Engineer: The target is a DUF2541 domain-containing protein from Vibrio: MFMMKPSYYVIPMLIAFNVHAADSQCDVISSQLHDVSNGSEAVEHSGGYSVRDNPPIRCAEVVFKTKQSYDKVVAWMNDDFTAIYVDGSEVTSNMVRFREDDVQAGYVKIKANQPISAYVCFGQSSIPINKIECSVQ

The starting minibinder is: MNLTIYNEYLVSSAIRKVVKEAVASGNFDTLKDKAKEAIEKVFEERGLSEEDLEELLEKSMEDLDAFIEAQ

Co-folded model of the target and the binder:
Amino acid sequence: MFMMKPSYYVIPMLIAFNVHAADSQCDVISSQLHDVSNGSEAVEHSGGYSVRDNPPIRCAEVVFKTKQSYDKVVAWMNDDFTAIYVDGSEVTSNMVRFREDDVQAGYVKIKANQPISAYVCFGQSSIPINKIECSVQ
Amino acid sequence: MNLTIYNEYLVSSAIRKVVKEAVASGNFDTLKDKAKEAIEKVFEERGLSEEDLEELLEKSMEDLDAFIEAQ
Repeated sequence: MFMMKPSYYVIPMLIAFNVHAADSQCDVISSQLHDVSNGSEAVEHSGGYSVRDNPPIRCAEVVFKTKQSYDKVVAWMNDDFTAIYVDGSEVTSNMVRFREDDVQAGYVKIKANQPISAYVCFGQSSIPINKIECSVQ
Repeated sequence: MNLTIYNEYLVSSAIRKVVKEAVASGNFDTLKDKAKEAIEKVFEERGLSEEDLEELLEKSMEDLDAFIEAQ
């Protein structure tokens, strides 16, 4: 049996593919929205140049699970989550955090089919989030 | 190091922008320098401590080395 690299629009019967690992099936079980505003940041005003009335940073506490196990760098460099806003627009995550107990030496161990919590931020938006999806791989 | 969620978001967003540009161009030669500059700019604009900056830079450069090697 041939194992091929994933290909989403090469159709034909010519290619049998197994998309499990490459597609990283991931389900958001629940989310609790948590907006971060400039007025709630006591350290400094948020941007100096446009901080007044700026839209909030849209963040959420997300419980998700994956079909496969991962040992993943807690990556401020990867787009592991997507927010879909009420107007249909989409933004990938800019920040993902895990609870300290789930992280060792900068890695999070995600066990297959075991729910895990992340704190996720997407960016400033005046439009509310409608749903959050995950694509952890 | 103790960063607020907002400051962590700003740092993460700045690094991600530079990384995406490197990936899009396929050119990683200046990625670490650009990431360093971006992190330093966030720290300066937010008035964050030099001690935290040095710590974050060391960690970020190690992570970027691993990222570049994996490309």

Analyst: All structures and effects on binding here are computed predictions, untested by experiment.

Engineer: What does Y9->V/I15->L do in the binder?

Analyst: It is predicted to weaken binding. Both mutations sit in helix 1, but neither this variant nor the start has a reliable placement on the target, so contacts cannot say why.

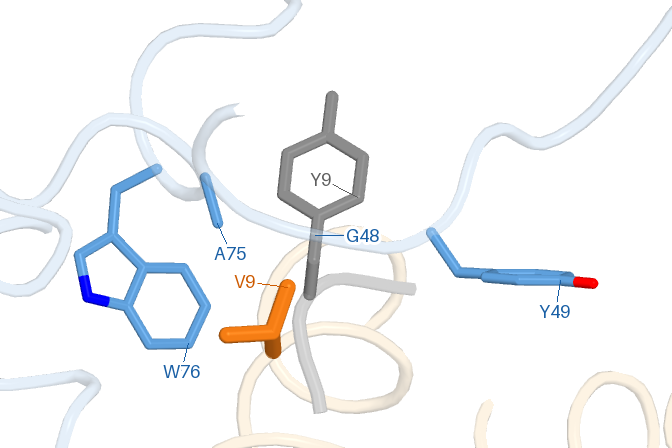
Y9->V near target Y49, A75 and W76, with the old side chain gray, the new one orange and target residues blue. Throughout, dashed lines are the polar contacts of just the one model drawn; only those that persist from model to model count as bonds in the text.

Engineer: What about S12->E/R46->E?

Analyst: The modelled interface deteriorates relative to the start. Helices 1 and 2 each gain an acidic side chain, though how they meet the target is uncertain.

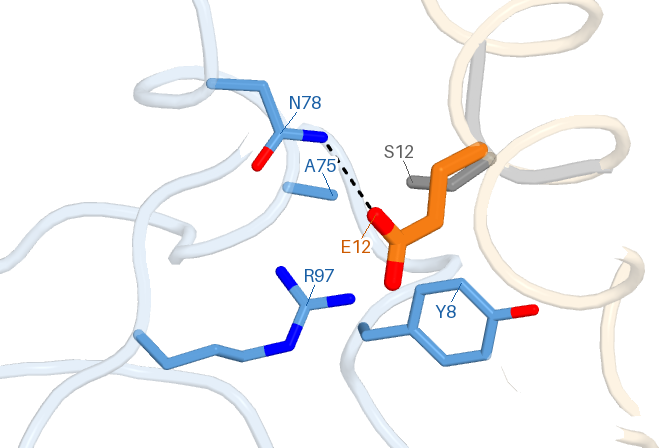
S12->E beside target A75, N78 and R97.

Engineer: And R16->P/D63->L/F67->H?

Analyst: This is predicted to impair binding. Proline may distort helix 1, but without a dependable pose its effect cannot be separated from the helix 3 mutations.

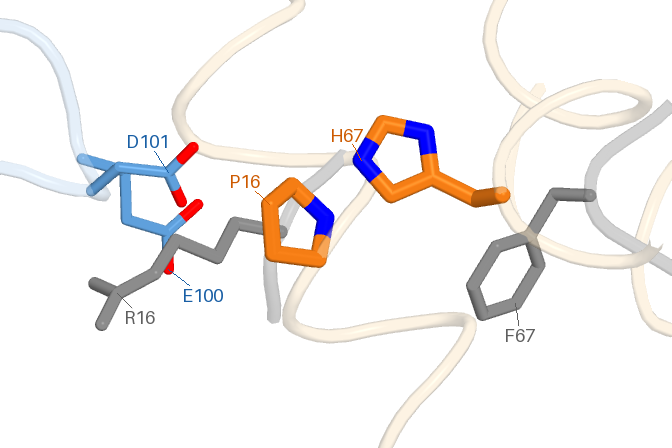
R16->P/F67->H with target E100 and D101.

Engineer: How does Y9->V/R46->H fare?

Analyst: Predicted binding is weaker than for the start. Valine removes an aromatic ring and its hydroxyl, but no trustworthy contacts link that loss to the outcome.

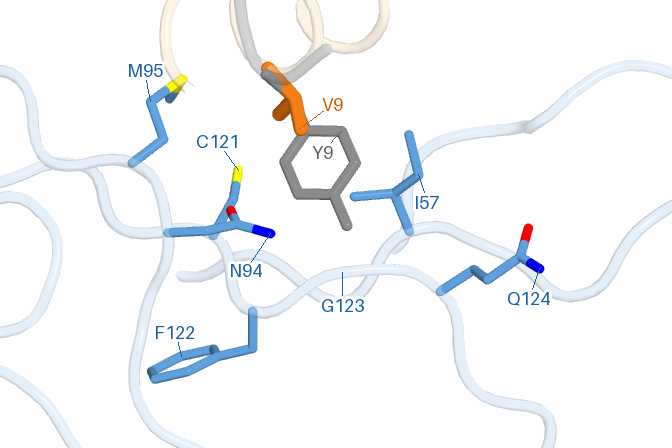
Y9->V among target I57, N94, M95 and C121.

Engineer: What happens with Y6->S/Y9->V?

Analyst: The modelled interface deteriorates, so the start remains the best design so far. Two helix 1 tyrosines give way to smaller residues, and the binder's placement stays unresolved.

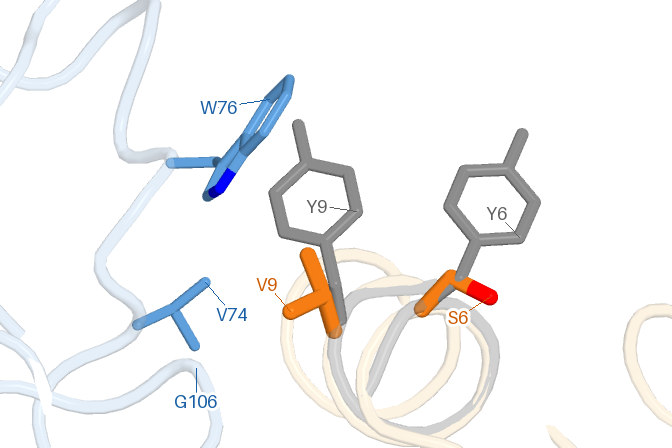
Y6->S/Y9->V near target V74, W76 and G106.

Engineer: What about E8->Y/R46->N/D63->E?

Analyst: It is predicted to strengthen binding greatly and becomes the best design so far. The binder now takes a defined pose, with Y8 of helix 1 against target R97, plausibly because a ring offers arginine a broad surface. Binder N46 makes no lasting contact, and E63 only grazes target V74, A75, W76 and G106. No mutation is tested alone, so all three share the result.

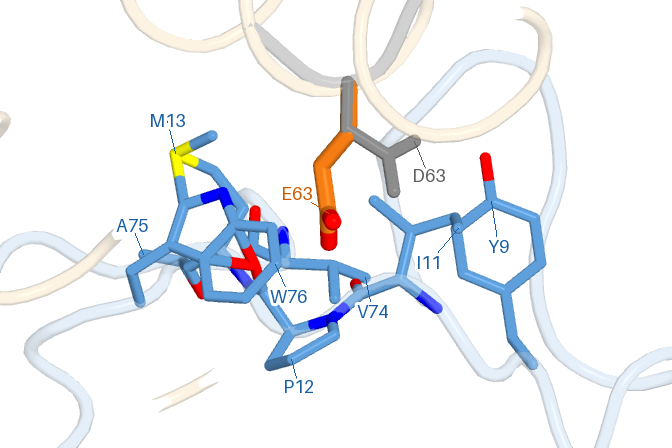
D63->E beside target V74, A75 and W76.

Engineer: And S13->V/S60->V on top of that?

Analyst: The modelled interface improves, and both valines carry forward. Binder position 60, in helix 3, goes from skimming target W76 to packing against it, while position 13 gains a faint contact with target N94. A nonpolar side chain probably suits the tryptophan ring, though either mutation could contribute.

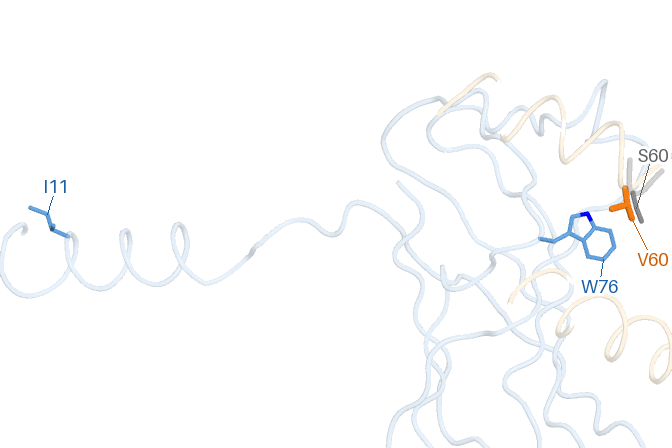
S60->V next to target W76.

Engineer: What does E62->F/E63->W do?

Analyst: It is predicted to impair binding severely. In the best design so far, binder E62 rests on target A105, while binder E63 hydrogen-bonds to target W76, packs against W76 and G106, and forms a salt bridge with R97. With bulky aromatics in their place the pose becomes uncertain, perhaps through crowding or lost polar contacts.

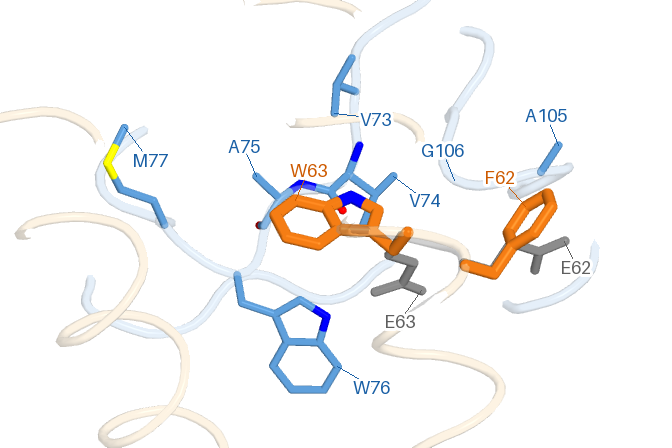
E62->F/E63->W near target W76, A105 and G106.

Engineer: How about Y9->L/E63->M/F67->I?

Analyst: The modelled interface deteriorates sharply, leaving no reliable pose. Binder Y9 normally lies against target I57, N94, M95, C121 and G123 and hydrogen-bonds to N94, while binder F67 covers target V73 and A75. Both rings disappear along with the acid at 63, suggesting that hydrophobicity alone cannot replace their shapes and polar groups.

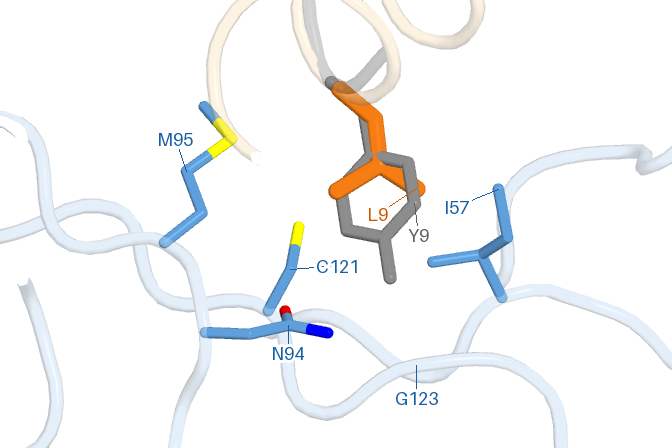
Y9->L among target I57, N94, M95, C121 and G123.

Engineer: And Y9->F/I15->V?

Analyst: Predicted binding weakens greatly. Binder F9 keeps the tyrosine's packing partners but has no hydroxyl to bond with target N94. Binder V15 still meets target W76, as isoleucine does. The missing hydrogen bond is a likely cause, although the smaller side chain at 15 may also matter.

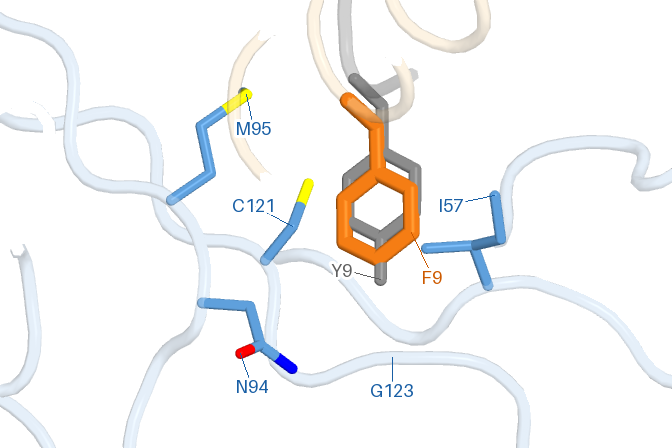
Y9->F with target I57, N94, M95, C121 and G123.

Engineer: What comes of Y9->D/A66->L?

Analyst: A large loss of binding is predicted, and the pose is no longer clear. Aspartate puts a short, charged group where the tyrosine fills a largely nonpolar site. Binder A66 sits against target G106 and Y107, where leucine may not fit.

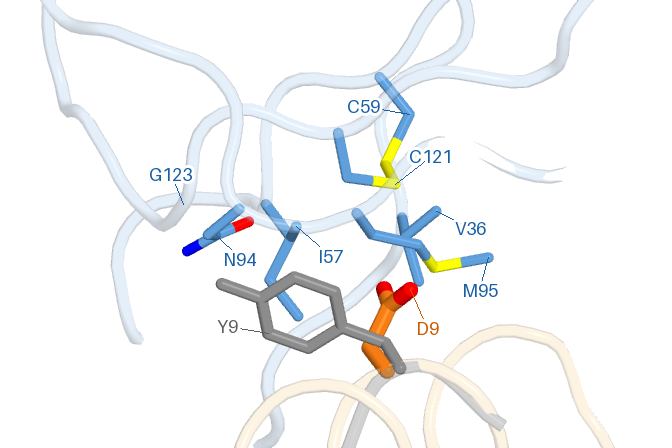
Y9->D near target I57, N94, M95 and C121.

Engineer: How does Y8->E/R16->K compare?

Analyst: It is predicted to weaken binding. Binder Y8 packs against target W76 and R97, whereas glutamate only brushes M95 and R97. At binder position 16, lysine gives up arginine's packing on target M77, keeps N94, and adds a salt bridge to D79 and hydrogen bonds to N94 and the S93 backbone. Binder Y9 also loses its bond to target N94. The new polar contacts apparently do not offset these losses.

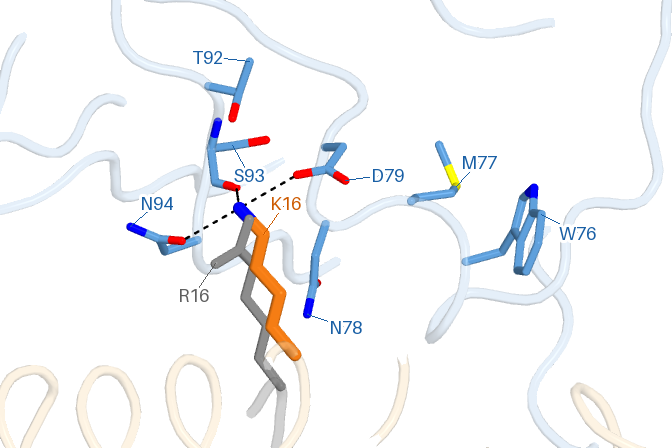
R16->K beside target M77, D79, S93 and N94.

Engineer: What about Y8->G/R16->E?

Analyst: The modelled interface deteriorates badly, with no settled placement. Glycine removes the ring and may loosen helix 1, while glutamate reverses a charge near target D79 and could be repelled.

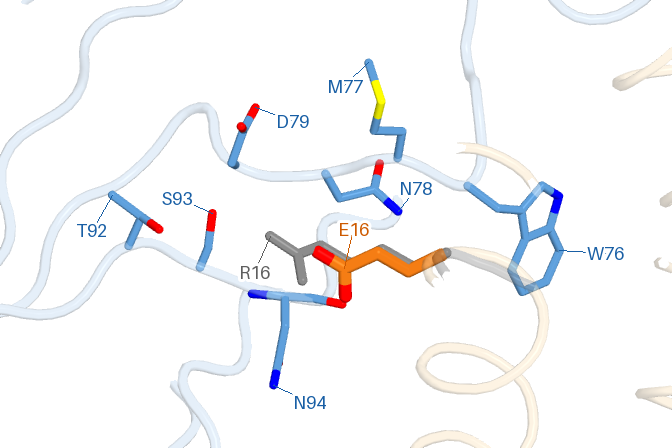
R16->E near target M77, D79 and N94.

Engineer: And V13->A/I15->V/R16->K?

Analyst: Together they are predicted to impair binding greatly. All three shrink helix 1 side chains that reach target W76, M77 or N94, though binder V13 makes only a glancing contact. Cumulative loss of packing is plausible, but the new pose is too uncertain to confirm it.

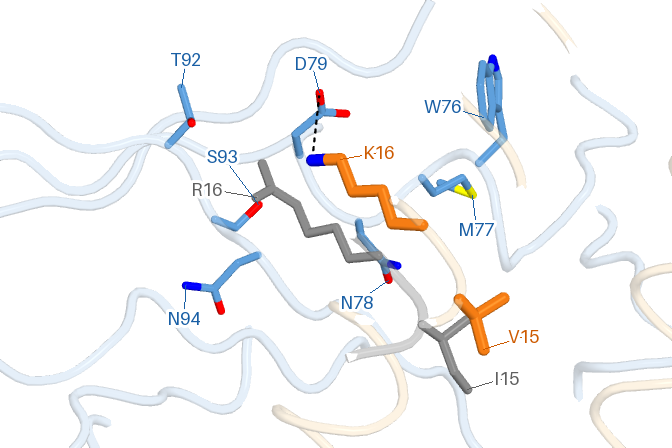
I15->V/R16->K with target W76, M77 and N94.

Engineer: What does I15->Y/V23->L/F67->L do?

Analyst: Predicted binding weakens. Binder position 15 trades packing on target W76 for light contacts with A75, N78 and R97. Binder positions 19, 20 and 23 all come off target M77, and binder V60 comes off W76. Binder L67 keeps target V73 and A75 and adds W76, and binder R16 gains N78, but that seems too little to compensate.

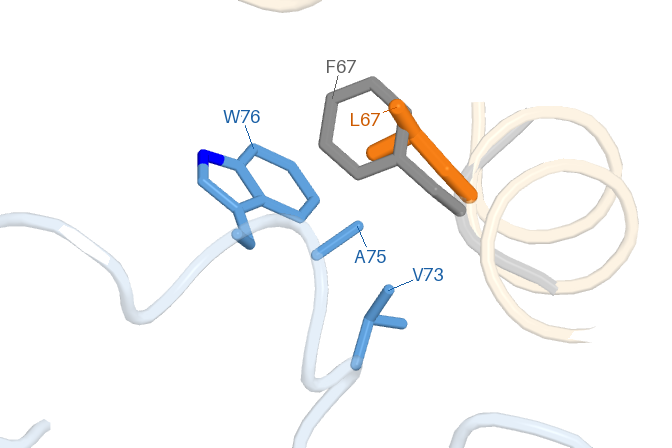
F67->L beside target V73, A75 and W76.

Engineer: How about N46->R/E63->D?

Analyst: This is predicted to improve binding and becomes the best design so far, restoring two starting residues. Binder position 46 still has no steady partner. The shorter D63 keeps the hydrogen bond to target W76 and packs against V74, giving up the R97 salt bridge and the packing on W76 and G106. Binder Y8 also gains target M95. The salt bridge therefore looks dispensable, though neither mutation can take sole credit.

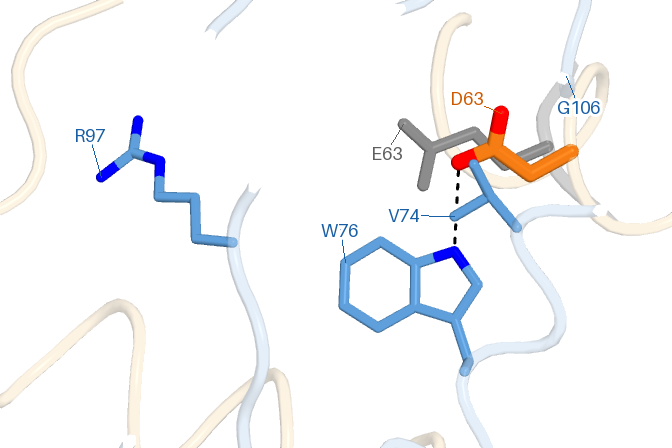
E63->D among target V74, W76, R97 and G106.

Engineer: What happens with V19->Y/V23->D?

Analyst: The modelled interface deteriorates markedly. Binder position 19 shifts from target M77 to W76, and position 23 loses its light touch on M77. Binder R16 gains a salt bridge to target D79, but binder Y6, Y8 and S12 lose contacts with target V36, M95 and N78, respectively. The larger ring may displace helix 1.

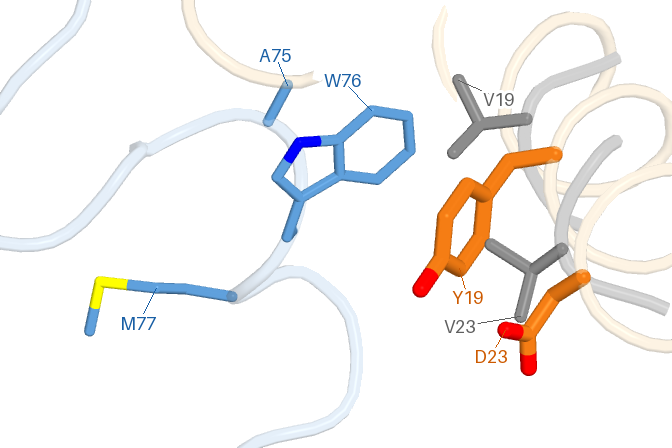
V19->Y/V23->D near target A75, W76 and M77.

Engineer: And Y6->M/R16->S?

Analyst: Binding is predicted to weaken greatly, and no dependable pose remains. Binder Y6 otherwise packs against target V36, N38 and I57, while binder R16 lies along target M77 and N94 and hydrogen-bonds to the M77 backbone. Methionine lacks the flat ring, and serine is probably too short to reach.

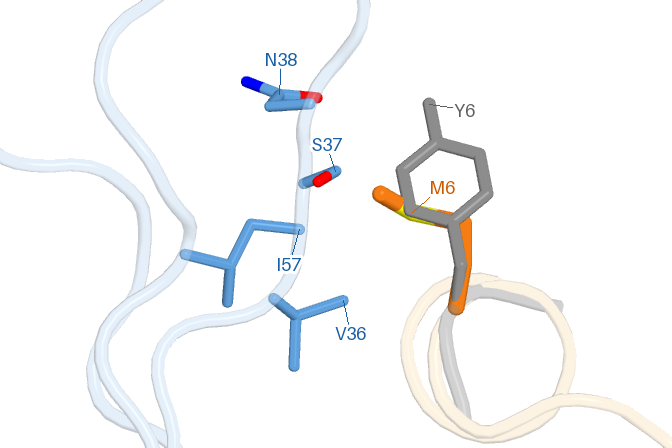
Y6->M beside target V36, N38 and I57.

Engineer: Which design is best overall?

Analyst: The one carrying E8->Y/S13->V/S60->V relative to the start, with a confidently modelled interface and much stronger predicted binding: MNLTIYNYYLVSVAIRKVVKEAVASGNFDTLKDKAKEAIEKVFEERGLSEEDLEELLEKVMEDLDAFIEAQ

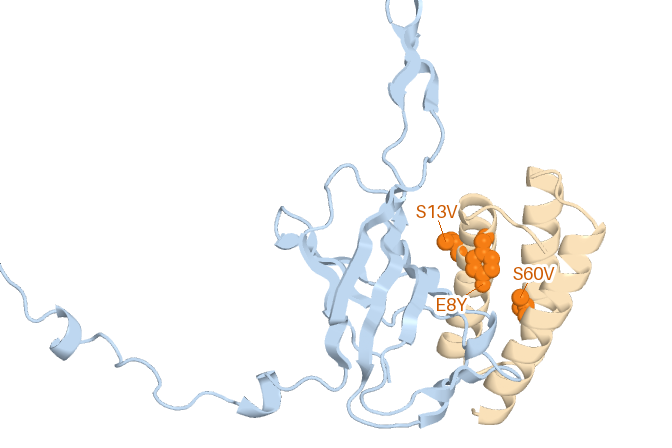
The final complex, with the target pale blue, the binder pale orange and side chains that differ from the start as orange spheres.

Engineer: What does this target want from a binder?

Analyst: The predictions favor aromatic rings early in helix 1: Y6 against target V36 and I57, Y8 against target W76, M95 and R97, and Y9 against target I57, M95 and C121, with a hydrogen bond to N94. Binder S12 adds hydrogen bonds to target N78 and the N94 backbone, and the long R16 spans target M77 and N94.

They also favor modest nonpolar side chains, with binder I15 and V60 on target W76 and binder V19 on target M77. In helix 3, they favor an acid at 63 that bonds to target W76, a small A66 by target G106, and F67 over target V73 and A75.

They disfavor replacing binder Y9, shortening R16 or reversing its charge, and adding bulk at 15, 19, 63 or 66. Because every variant combines mutations, each of these preferences remains an inference.